A binder for this site on the HTH cro/C1-type domain-containing protein from the Terrabacteria group has to satisfy several kinds of chemistry at once. Charged and hydrophobic side chains lie close together on the helices, while neighboring loops offer aromatic rings and polar backbone. Covering the nonpolar surface is favorable, but any polar group that loses its water needs a new partner.

The target sequence is: MFWGVGKKRSKVGKLIDRMGYTQEDLAKASKVSRNTVSKICSDPDYLPSGSVIKKIMKAIRKIDEGAKTEDYFDI

The starting binder is an antibody Fv: VH: EVTLKESGPALVKPTQTLTLTCTFSGFSSSTNLLRIGWIRQPPGKALEWLANINLWDNEYYNPSLKNRLTISKDTSKNQVVLTMTNMDPVDTATYYCARLKGYLIVVWGQGTMVTVSS VL: DIQMTQSPSSLSASVGDRVTITCLASEDIDNELAWYQQKPGKAPKLLIYAADKLESGVPSRFSGSGSGTDYTLTISSLQPEDFATYYCQQYYSSSITFGGGTKVEIK

In silico complex, binder last:
């Protein structure tokens, strides 16, 4: 199994893995803590605060210009 | 397919600042999405990673050299520039530009030899 | 930093021999290990990533194995073009580190 051998990924996690980026990259780019980014990428059911979502989505739009919040978060 | 070409001086005097440029091409859509890094190799010795810069312009440095290194990207020219201050004869090496995916080096440039000598 | 200890530092072998090179990481790197081949005067070339996955175009005589901290590159039947220096690299940490290299020479 290629998929990180049992590694659970959110839609955000899948995006950065597919594009060849790291959770550390996303943390630095979004200015969100490493622990929070790890949870965002690893837990598909985690819904962070609105301010964290804004920061993450700003970074994601650099990769996926047309990205909408609902593409990555269940809201 | 990405191609990488290093350019810079072949000879640098001790204490001078080395500036190396990596020019990249042969990519699918956007050069600002590439992670580009630098690795060096002293003659007959092992490889040493120096720095890389990602699509968000976040910079990563070898901790032992970080106060001597600066990496930057000019996406308008498809270039990444490495600056290394206070050069010393022990810094004599072949310097490679590279494309990374995550922290894995996937494509290497041909390298440029830099000699540091009086 | 994650230290990579590569052994042996050099070896002599004949065409057709099976060659095994070992790379030990100072901590678990979750199979995020690569192997590179470097011929004199040339840039390194990626052979294997994710511990055991062959890069496109790499001959099947090359294989990688291992997990955790212990990793191995095997060349099942050494060919004349395989005489080179081999490096392992961990890419688990943003502080990228390499093994010291293994020079494979013709006996």
């Amino acid at each position: 199994m290629f998929w990180g051998v049992g590694k659970k990924r959110s839609k955000v996690g899948k995006l950065i893995d597919r594009m060849g980026y790291t959770q550390e990259d996303l943390a630095k780019a979004s200015k969100v803590s490493r622990n929070t980014v790890s949870k965002i990428c690893s837990d598909p059911d985690y819904l962070p605060s609105g301010s964290v979502i804004k920061k993450i989505m700003k970074a994601i739009r650099k990769i996926d210009e047309g990205a909408k919040t609902e593409d990555y978060f269940d809201i | 397919e990405v191609t990488l070409k290093e350019s810079g001086p072949a000879l640098v005097k001790p204490t001078q600042t080395l500036t190396l440029t990596c020019t990249f091409s042969g990519f699918s859509s956007s050069t600002n999405l590439l992670r580009i890094g630098w690795i060096r190799q002293p003659p007959g010795k092992a490889l040493e990673w120096l720095a890389n810069i990602n699509l968000w312009d976040n910079e990563y440095y070898n901790p032992s050299l970080k106060n001597r290194l600066t990496i930057s990207k000019d996406t308008s020219k498809n270039q990444v520039v490495l600056t290394m201050t206070n050069m010393d004869p022990v810094d004599t090496a072949t310097y490679y530009c590279a494309r990374l995916k995550g922290y894995l080096i996937v494509v290497w440039g041909q390298g440029t030899m830099v000699t540091v000598s009086s | 930093d994650i230290q990579m200890t590569q052994s042996p530092s050099s070896l002599s072998a004949s065409v057709g021999d099976r060659v095994t090179i070992t790379c030990l990481a100072s901590e678990d790197i979750d199979n995020e290990l690569a192997w590179y081949q470097q011929k004199p005067g040339k840039a390194p070339k990626l052979l294997i990533y994710a511990a055991d996955k062959l890069e496109s175009g790499v001959p099947s005589r090359f294989s990688g194995s291992g997990s955790g901290t212990d990793y191995t590159l095997t060349i099942s039947s050494l060919q004349p073009e395989d005489f080179a220096t081999y490096y392992c690299q961990q890419y688990y940490s943003s502080s990228i580190t390499f093994g010291g290299g293994t020079k494979v020479e013709i006996k």

Every structure and binding effect described here is computed, not measured. Binder residues carry the prefix H: (heavy chain) or L: (light chain), and target residues carry none. Numbering runs sequentially along each chain. Each mutant is made from, and compared with, the best design so far, called the working design.

The first mutant is H:p.Arg35Ser/p.Gly102Ser. H:Arg35, in CDR-H1, forms a salt bridge with Asp25, and H:Gly102, in CDR-H3, shares a backbone hydrogen bond with Gly20. Once the pair is introduced, the Fv becomes a tighter binder in the prediction. H:Ser35 only grazes Tyr21, H:Ser102 keeps the bond to Gly20, and H:Tyr60 loses a hydrogen bond to the Asp25 backbone. These contacts do not explain the gain, and neither mutation can be credited alone. Both enter the working design.

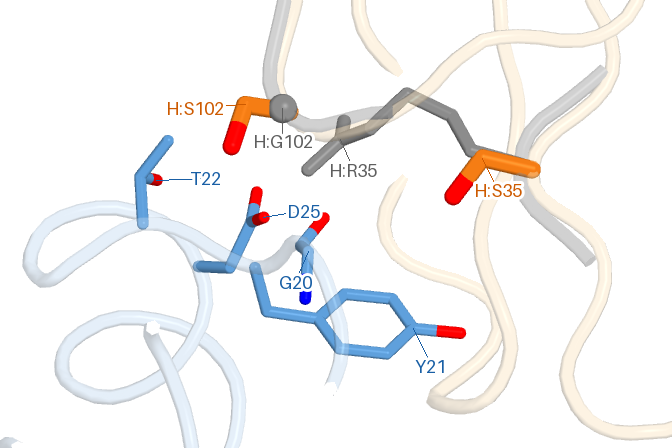
H:p.Arg35Ser/p.Gly102Ser is shown with old side chains in gray, new ones in orange, and target residues Gly20, Tyr21, Thr22 and Asp25 in blue. Throughout, dashed lines are the polar contacts of just the one model drawn; some don't hold up in repeat predictions, and the text doesn't count them.

In H:p.Leu34Arg/p.Tyr60Asp, the CDR-H1 leucine being replaced scarcely reaches Tyr21, whereas the CDR-H2 tyrosine lies against Glu24 and Lys28 and hydrogen-bonds to Asp25. The pair is instructive because it severely impairs predicted binding. No reliable complex emerges, and the mutant is discarded. An aspartate near Glu24 and Asp25 could be repelled, although the new arginine may also be responsible.

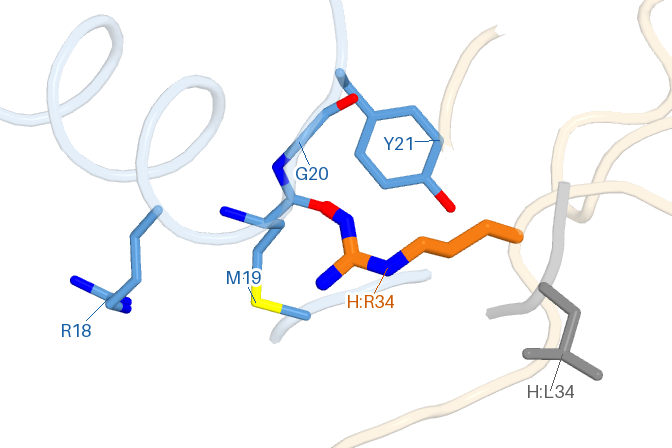
H:p.Leu34Arg is shown beside target residues Arg18, Met19, Gly20 and Tyr21.

H:p.Tyr103Gln replaces a CDR-H3 tyrosine that rests on Thr22 and hydrogen-bonds to both Thr22 and Glu24. Per the model, binding moves downward relative to the working design. The glutamine only brushes Thr22, while H:Tyr60 gains contact with Asp25 and H:Ser102 gains a hydrogen bond to the Tyr21 backbone. These additions apparently fail to offset the substitution, and the tyrosine stays.

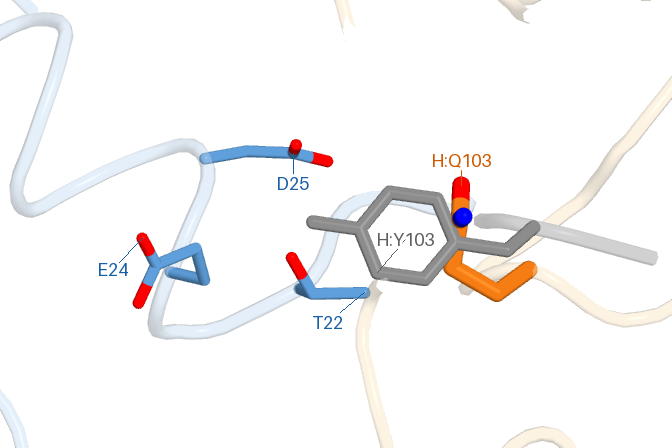
H:p.Tyr103Gln is shown with target residues Thr22, Glu24 and Asp25.

H:p.Tyr60His changes only the tyrosine that spans Glu24, Asp25 and Lys28. When modeled, it appears to impair binding greatly. The Fv can no longer be placed on the target with confidence, so the mutation is dropped. Histidine is aromatic and can form hydrogen bonds, but it is probably too short to lie along this helix and also reach Asp25.

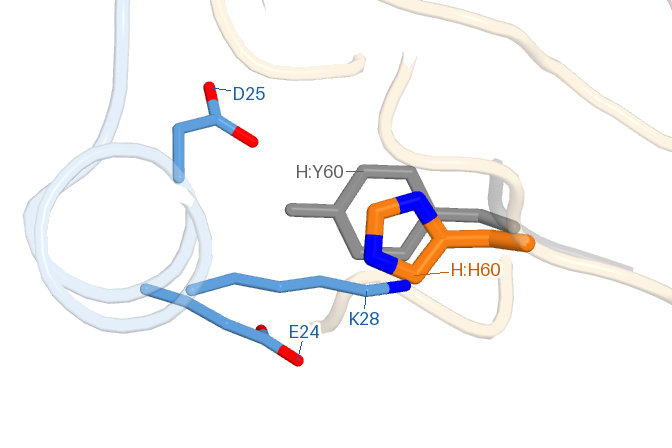
H:p.Tyr60His is laid onto the earlier design's pose, beside Glu24, Asp25 and Lys28.

H:p.Leu33Tyr alters a CDR-H1 residue that hydrogen-bonds to Tyr21 through its backbone. The mutation leaves predicted binding essentially unchanged. The bond persists and the new ring meets Met19 and Ile63, so added contact does not necessarily bring an advantage. The working design keeps its leucine.

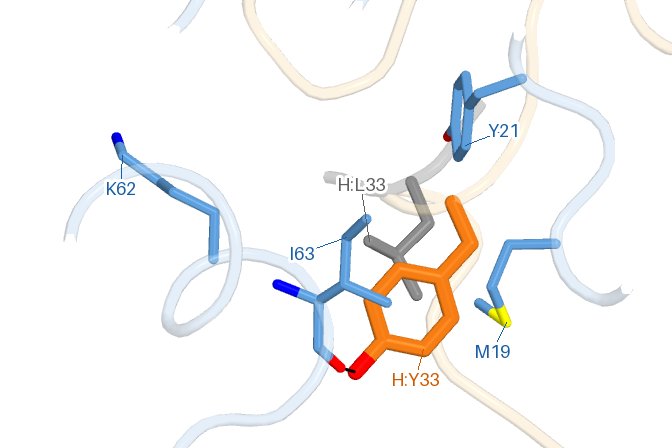
H:p.Leu33Tyr is shown near target residues Met19, Tyr21, Lys62 and Ile63.

H:p.Leu33Trp puts a still larger ring in place of the same leucine, with its backbone bond to Tyr21. If it is applied, binding is expected to stay about flat. Tryptophan preserves the bond, adds no contact, and is not adopted. This position seems to work through its main chain, which would explain why three different side chains serve about equally.

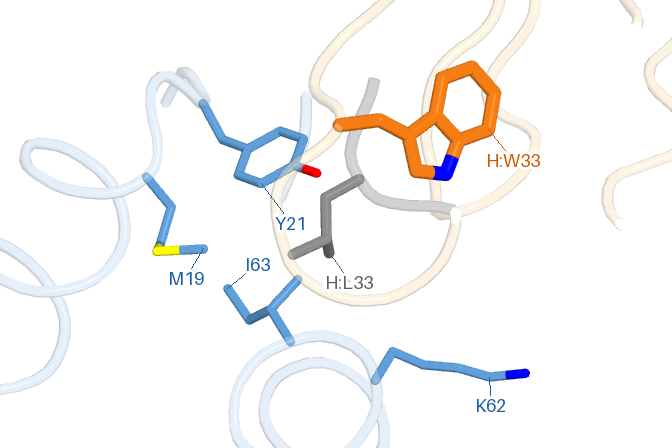
H:p.Leu33Trp is shown with Met19, Tyr21, Lys62 and Ile63 of the target.

H:p.Leu34Ile/p.Tyr60Arg replaces both the leucine at the edge of Tyr21 and the tyrosine that engages Glu24, Asp25 and Lys28. Once these mutations are introduced, the Fv is predicted to become a far weaker binder. It has no dependable bound orientation, and the pair is rejected. Arginine might suit the two acids, but it lacks a ring and brings positive charge near Lys28. The isoleucine's share is unknown, though every mutant lacking H:Tyr60 fares very poorly.

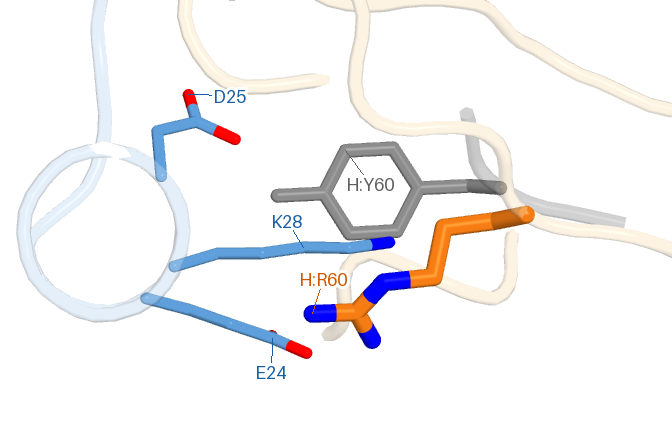
H:p.Tyr60Arg is laid onto the earlier design's pose, beside Glu24, Asp25 and Lys28.

H:p.Tyr103Asn removes the CDR-H3 ring that covers Thr22, along with its hydrogen bonds to Thr22 and Glu24. The mutation is worth a look because it greatly improves predicted binding, and it joins the working design. Asparagine itself hardly meets Thr22, while H:Ser102 gains a hydrogen bond to the Tyr21 backbone. Glutamine produces that same bond with the opposite outcome, so the contacts do not explain the difference. Perhaps the shorter amide favors a loop shape that fits the target better.

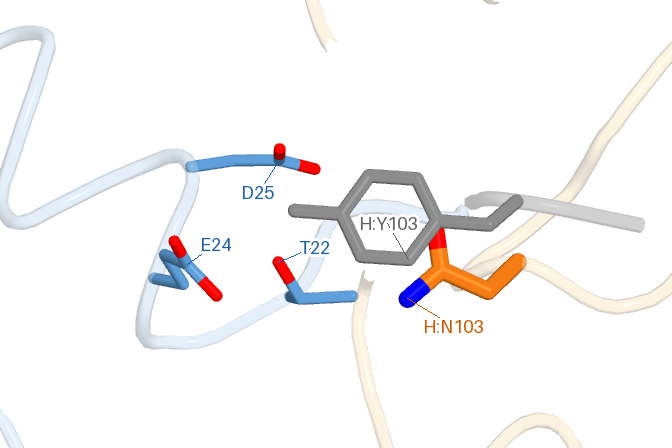
H:p.Tyr103Asn is shown with target residues Thr22, Glu24 and Asp25.

H:p.Ser102Ala takes the hydroxyl from a serine that now bonds to the backbones of both Gly20 and Tyr21. Per the model, binding falls below that of the working design. Alanine keeps the main-chain bond to Gly20 but cannot make the side-chain bond to Tyr21. That loss is the likely cost, and the serine is retained.

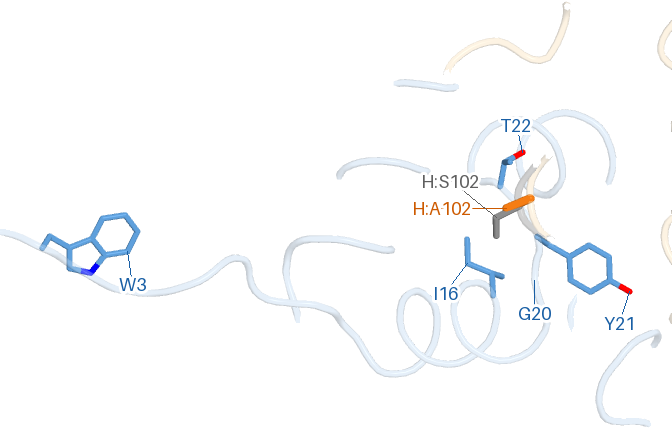
H:p.Ser102Ala is shown among target residues Trp3, Ile16, Gly20, Tyr21 and Thr22.

H:p.Trp56Asn replaces a CDR-H2 tryptophan that nestles among Tyr21, Asp25, Leu26, Ala29, Ala59, Lys62 and Ile63 and hydrogen-bonds to the Ala59 backbone. The modeled mutation appears to damage binding severely. No trustworthy complex is obtained, and the mutant is set aside. Asparagine can donate a hydrogen bond, but presumably cannot fill the largely nonpolar space that the indole occupies between the helices.

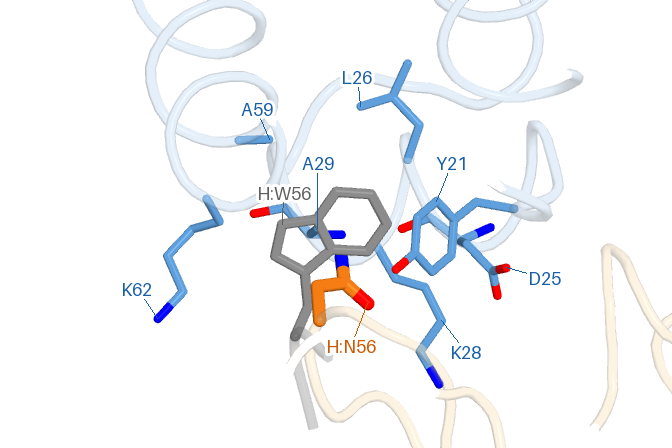
H:p.Trp56Asn is laid onto the earlier design's pose, among target residues including Tyr21, Leu26, Ala29 and Ala59.

H:p.Val106Asn changes a CDR-H3 valine that leans against Met1. It sharply weakens predicted binding and is not kept. The asparagine finds no stable contact with the target. A polar amide is probably a poor substitute at this hydrophobic contact, and the valine may also help support its own loop.

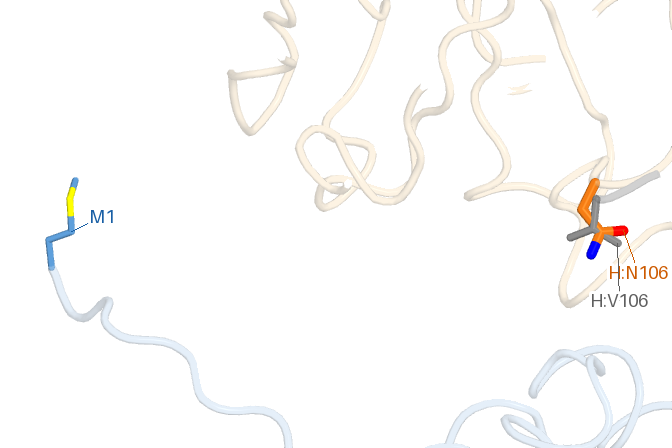
H:p.Val106Asn is shown with target residue Met1.

H:p.Ser102Gly restores the starting residue in place of the serine that bonds to Gly20 and Tyr21. If this reversion is applied, binding is expected to go down steeply. The Gly20 bond survives and H:Asn54 gains contact with Tyr21, but the serine's bond to the Tyr21 backbone disappears. Glycine also makes a loop more flexible, which may be why it costs more than alanine. The serine, tested alone in this background, keeps its place.

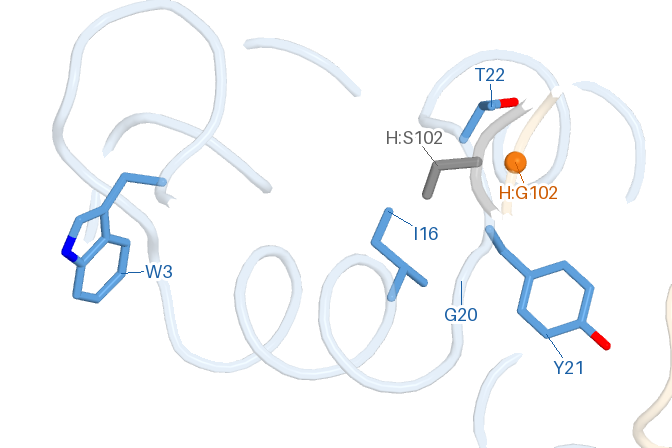
H:p.Ser102Gly is shown among target residues Trp3, Ile16, Gly20, Tyr21 and Thr22.

H:p.Asn103Phe returns a ring to the position where asparagine only skims Thr22. Once it is introduced, the Fv becomes a much weaker binder in the model, with no well-defined placement on the target. Phenylalanine may surrender the loop shape that asparagine allows while lacking tyrosine's hydroxyl as compensation. The working design keeps the asparagine.

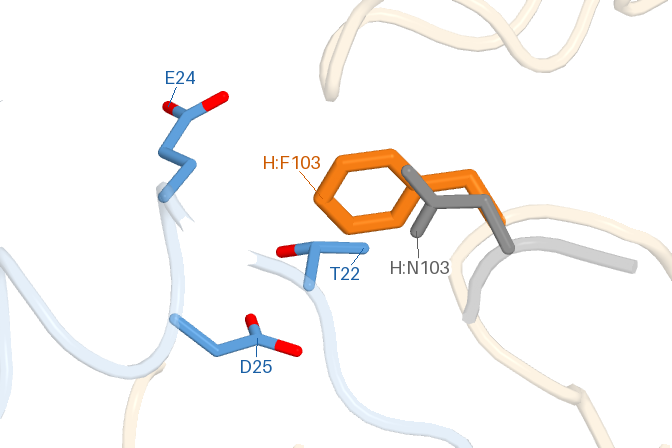
H:p.Asn103Phe is shown with target residues Thr22, Glu24 and Asp25.

H:p.Leu55Thr/p.Trp56Tyr changes adjacent CDR-H2 residues. The leucine contacts Tyr21, Lys62 and Ile63, and the tryptophan sits between the helices, bonded to the Ala59 backbone. This mutant is instructive because it greatly impairs computed binding. It yields no reliable complex and is discarded. Both replacements are smaller and more polar, so lost hydrophobic packing is a plausible cause, though their effects cannot be separated.

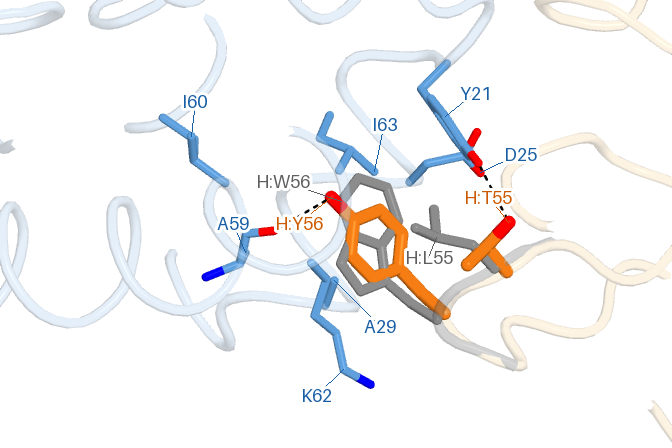
H:p.Leu55Thr/p.Trp56Tyr is shown with target residues including Tyr21, Ala59, Lys62 and Ile63.

H:p.Ser35Ile enlarges a CDR-H1 serine that makes only glancing contact with Gly20 and Tyr21. Per the model, binding moves far downward. Yet the isoleucine and H:Asn54 both settle against Tyr21, H:Leu33 meets Met19, and the H:Leu55 backbone hydrogen-bonds to Tyr21. These gains do not explain the loss, and size alone is a doubtful cause because the starting design accommodates arginine here. Branching close to the backbone may be the difficulty. The serine stays.

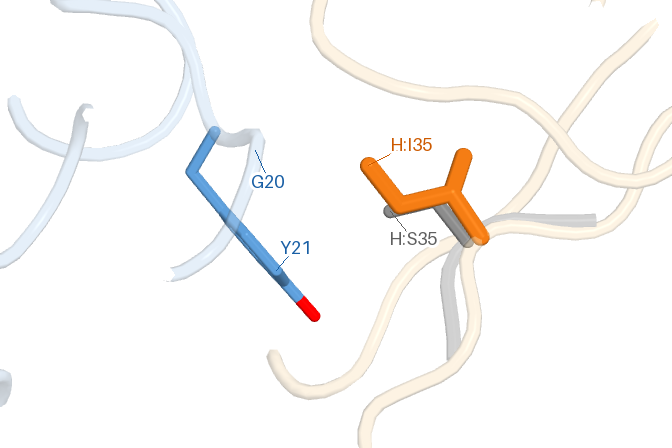
H:p.Ser35Ile is shown beside target residues Gly20 and Tyr21.

H:p.Lys101His replaces a CDR-H3 lysine that lies against Gly20. When modeled, it appears to enhance binding, and it is carried forward. Histidine keeps the Gly20 contact, rests against Trp3 and hydrogen-bonds to the Asp17 backbone. Trp3 also gains packing from H:Val106 and a hydrogen bond from L:Glu55. The compact, polar ring probably helps seat this target tryptophan against both antibody chains.

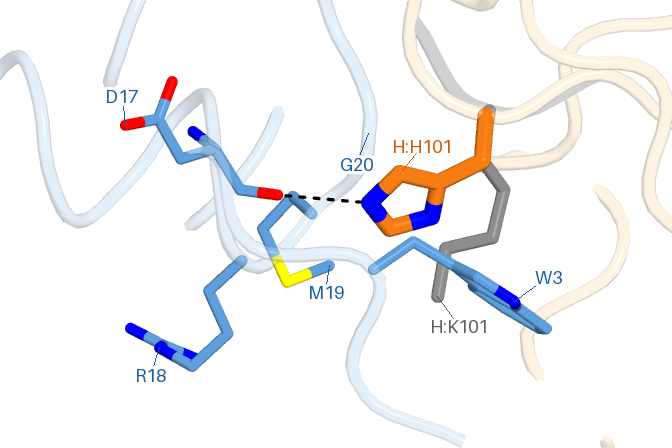
H:p.Lys101His is shown with target residues Trp3, Asp17, Arg18, Met19 and Gly20.

The best design overall is therefore H:p.Arg35Ser/p.Lys101His/p.Gly102Ser/p.Tyr103Asn. It is predicted to bind far better than the starting Fv, and its interface is modeled with confidence.

Its sequence is: VH: EVTLKESGPALVKPTQTLTLTCTFSGFSSSTNLLSIGWIRQPPGKALEWLANINLWDNEYYNPSLKNRLTISKDTSKNQVVLTMTNMDPVDTATYYCARLHSNLIVVWGQGTMVTVSS VL: DIQMTQSPSSLSASVGDRVTITCLASEDIDNELAWYQQKPGKAPKLLIYAADKLESGVPSRFSGSGSGTDYTLTISSLQPEDFATYYCQQYYSSSITFGGGTKVEIK

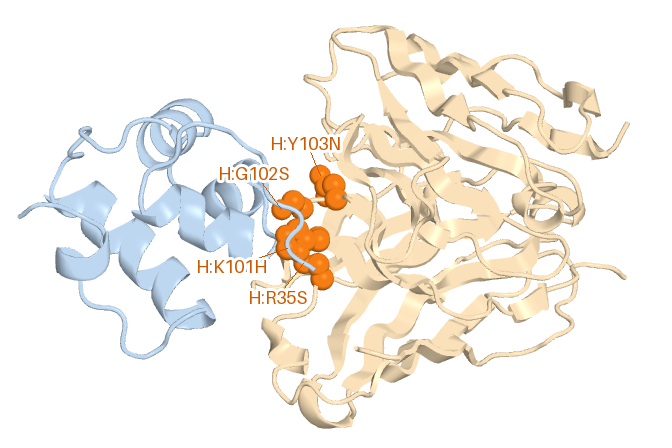
The final complex is shown with the target in pale blue, the binder in pale orange, and side chains that differ from the start as orange spheres.

For this target, the predictions favor a preserved CDR-H2 anchor on the helices. H:Trp56 supplies a large indole, H:Leu55 adds hydrophobic surface beside it, and H:Tyr60 provides a ring whose hydroxyl can reach Asp25. H:Asn54 and H:Asn58 also hydrogen-bond to Asp25. In the light chain, L:Asp30 and L:Glu32 form salt bridges with Lys7, L:Tyr49 engages Phe2 and Trp3, L:Glu55 bonds to Trp3, and L:Ser94 bonds to Glu24. The importance of these two asparagines and of the light-chain contacts is untested.

Along the target's loops, the predictions favor histidine at H:101 against Trp3, serine at H:102 to bond with the backbone of Gly20 and Tyr21, asparagine at H:103, and nonpolar valine at H:106. Serine is preferred to isoleucine at H:35, while H:33 tolerates large rings without benefit. They argue against replacing H:Trp56 or H:Tyr60, removing the H:Ser102 hydroxyl, placing glutamine or phenylalanine at H:103, or putting a polar amide at H:106.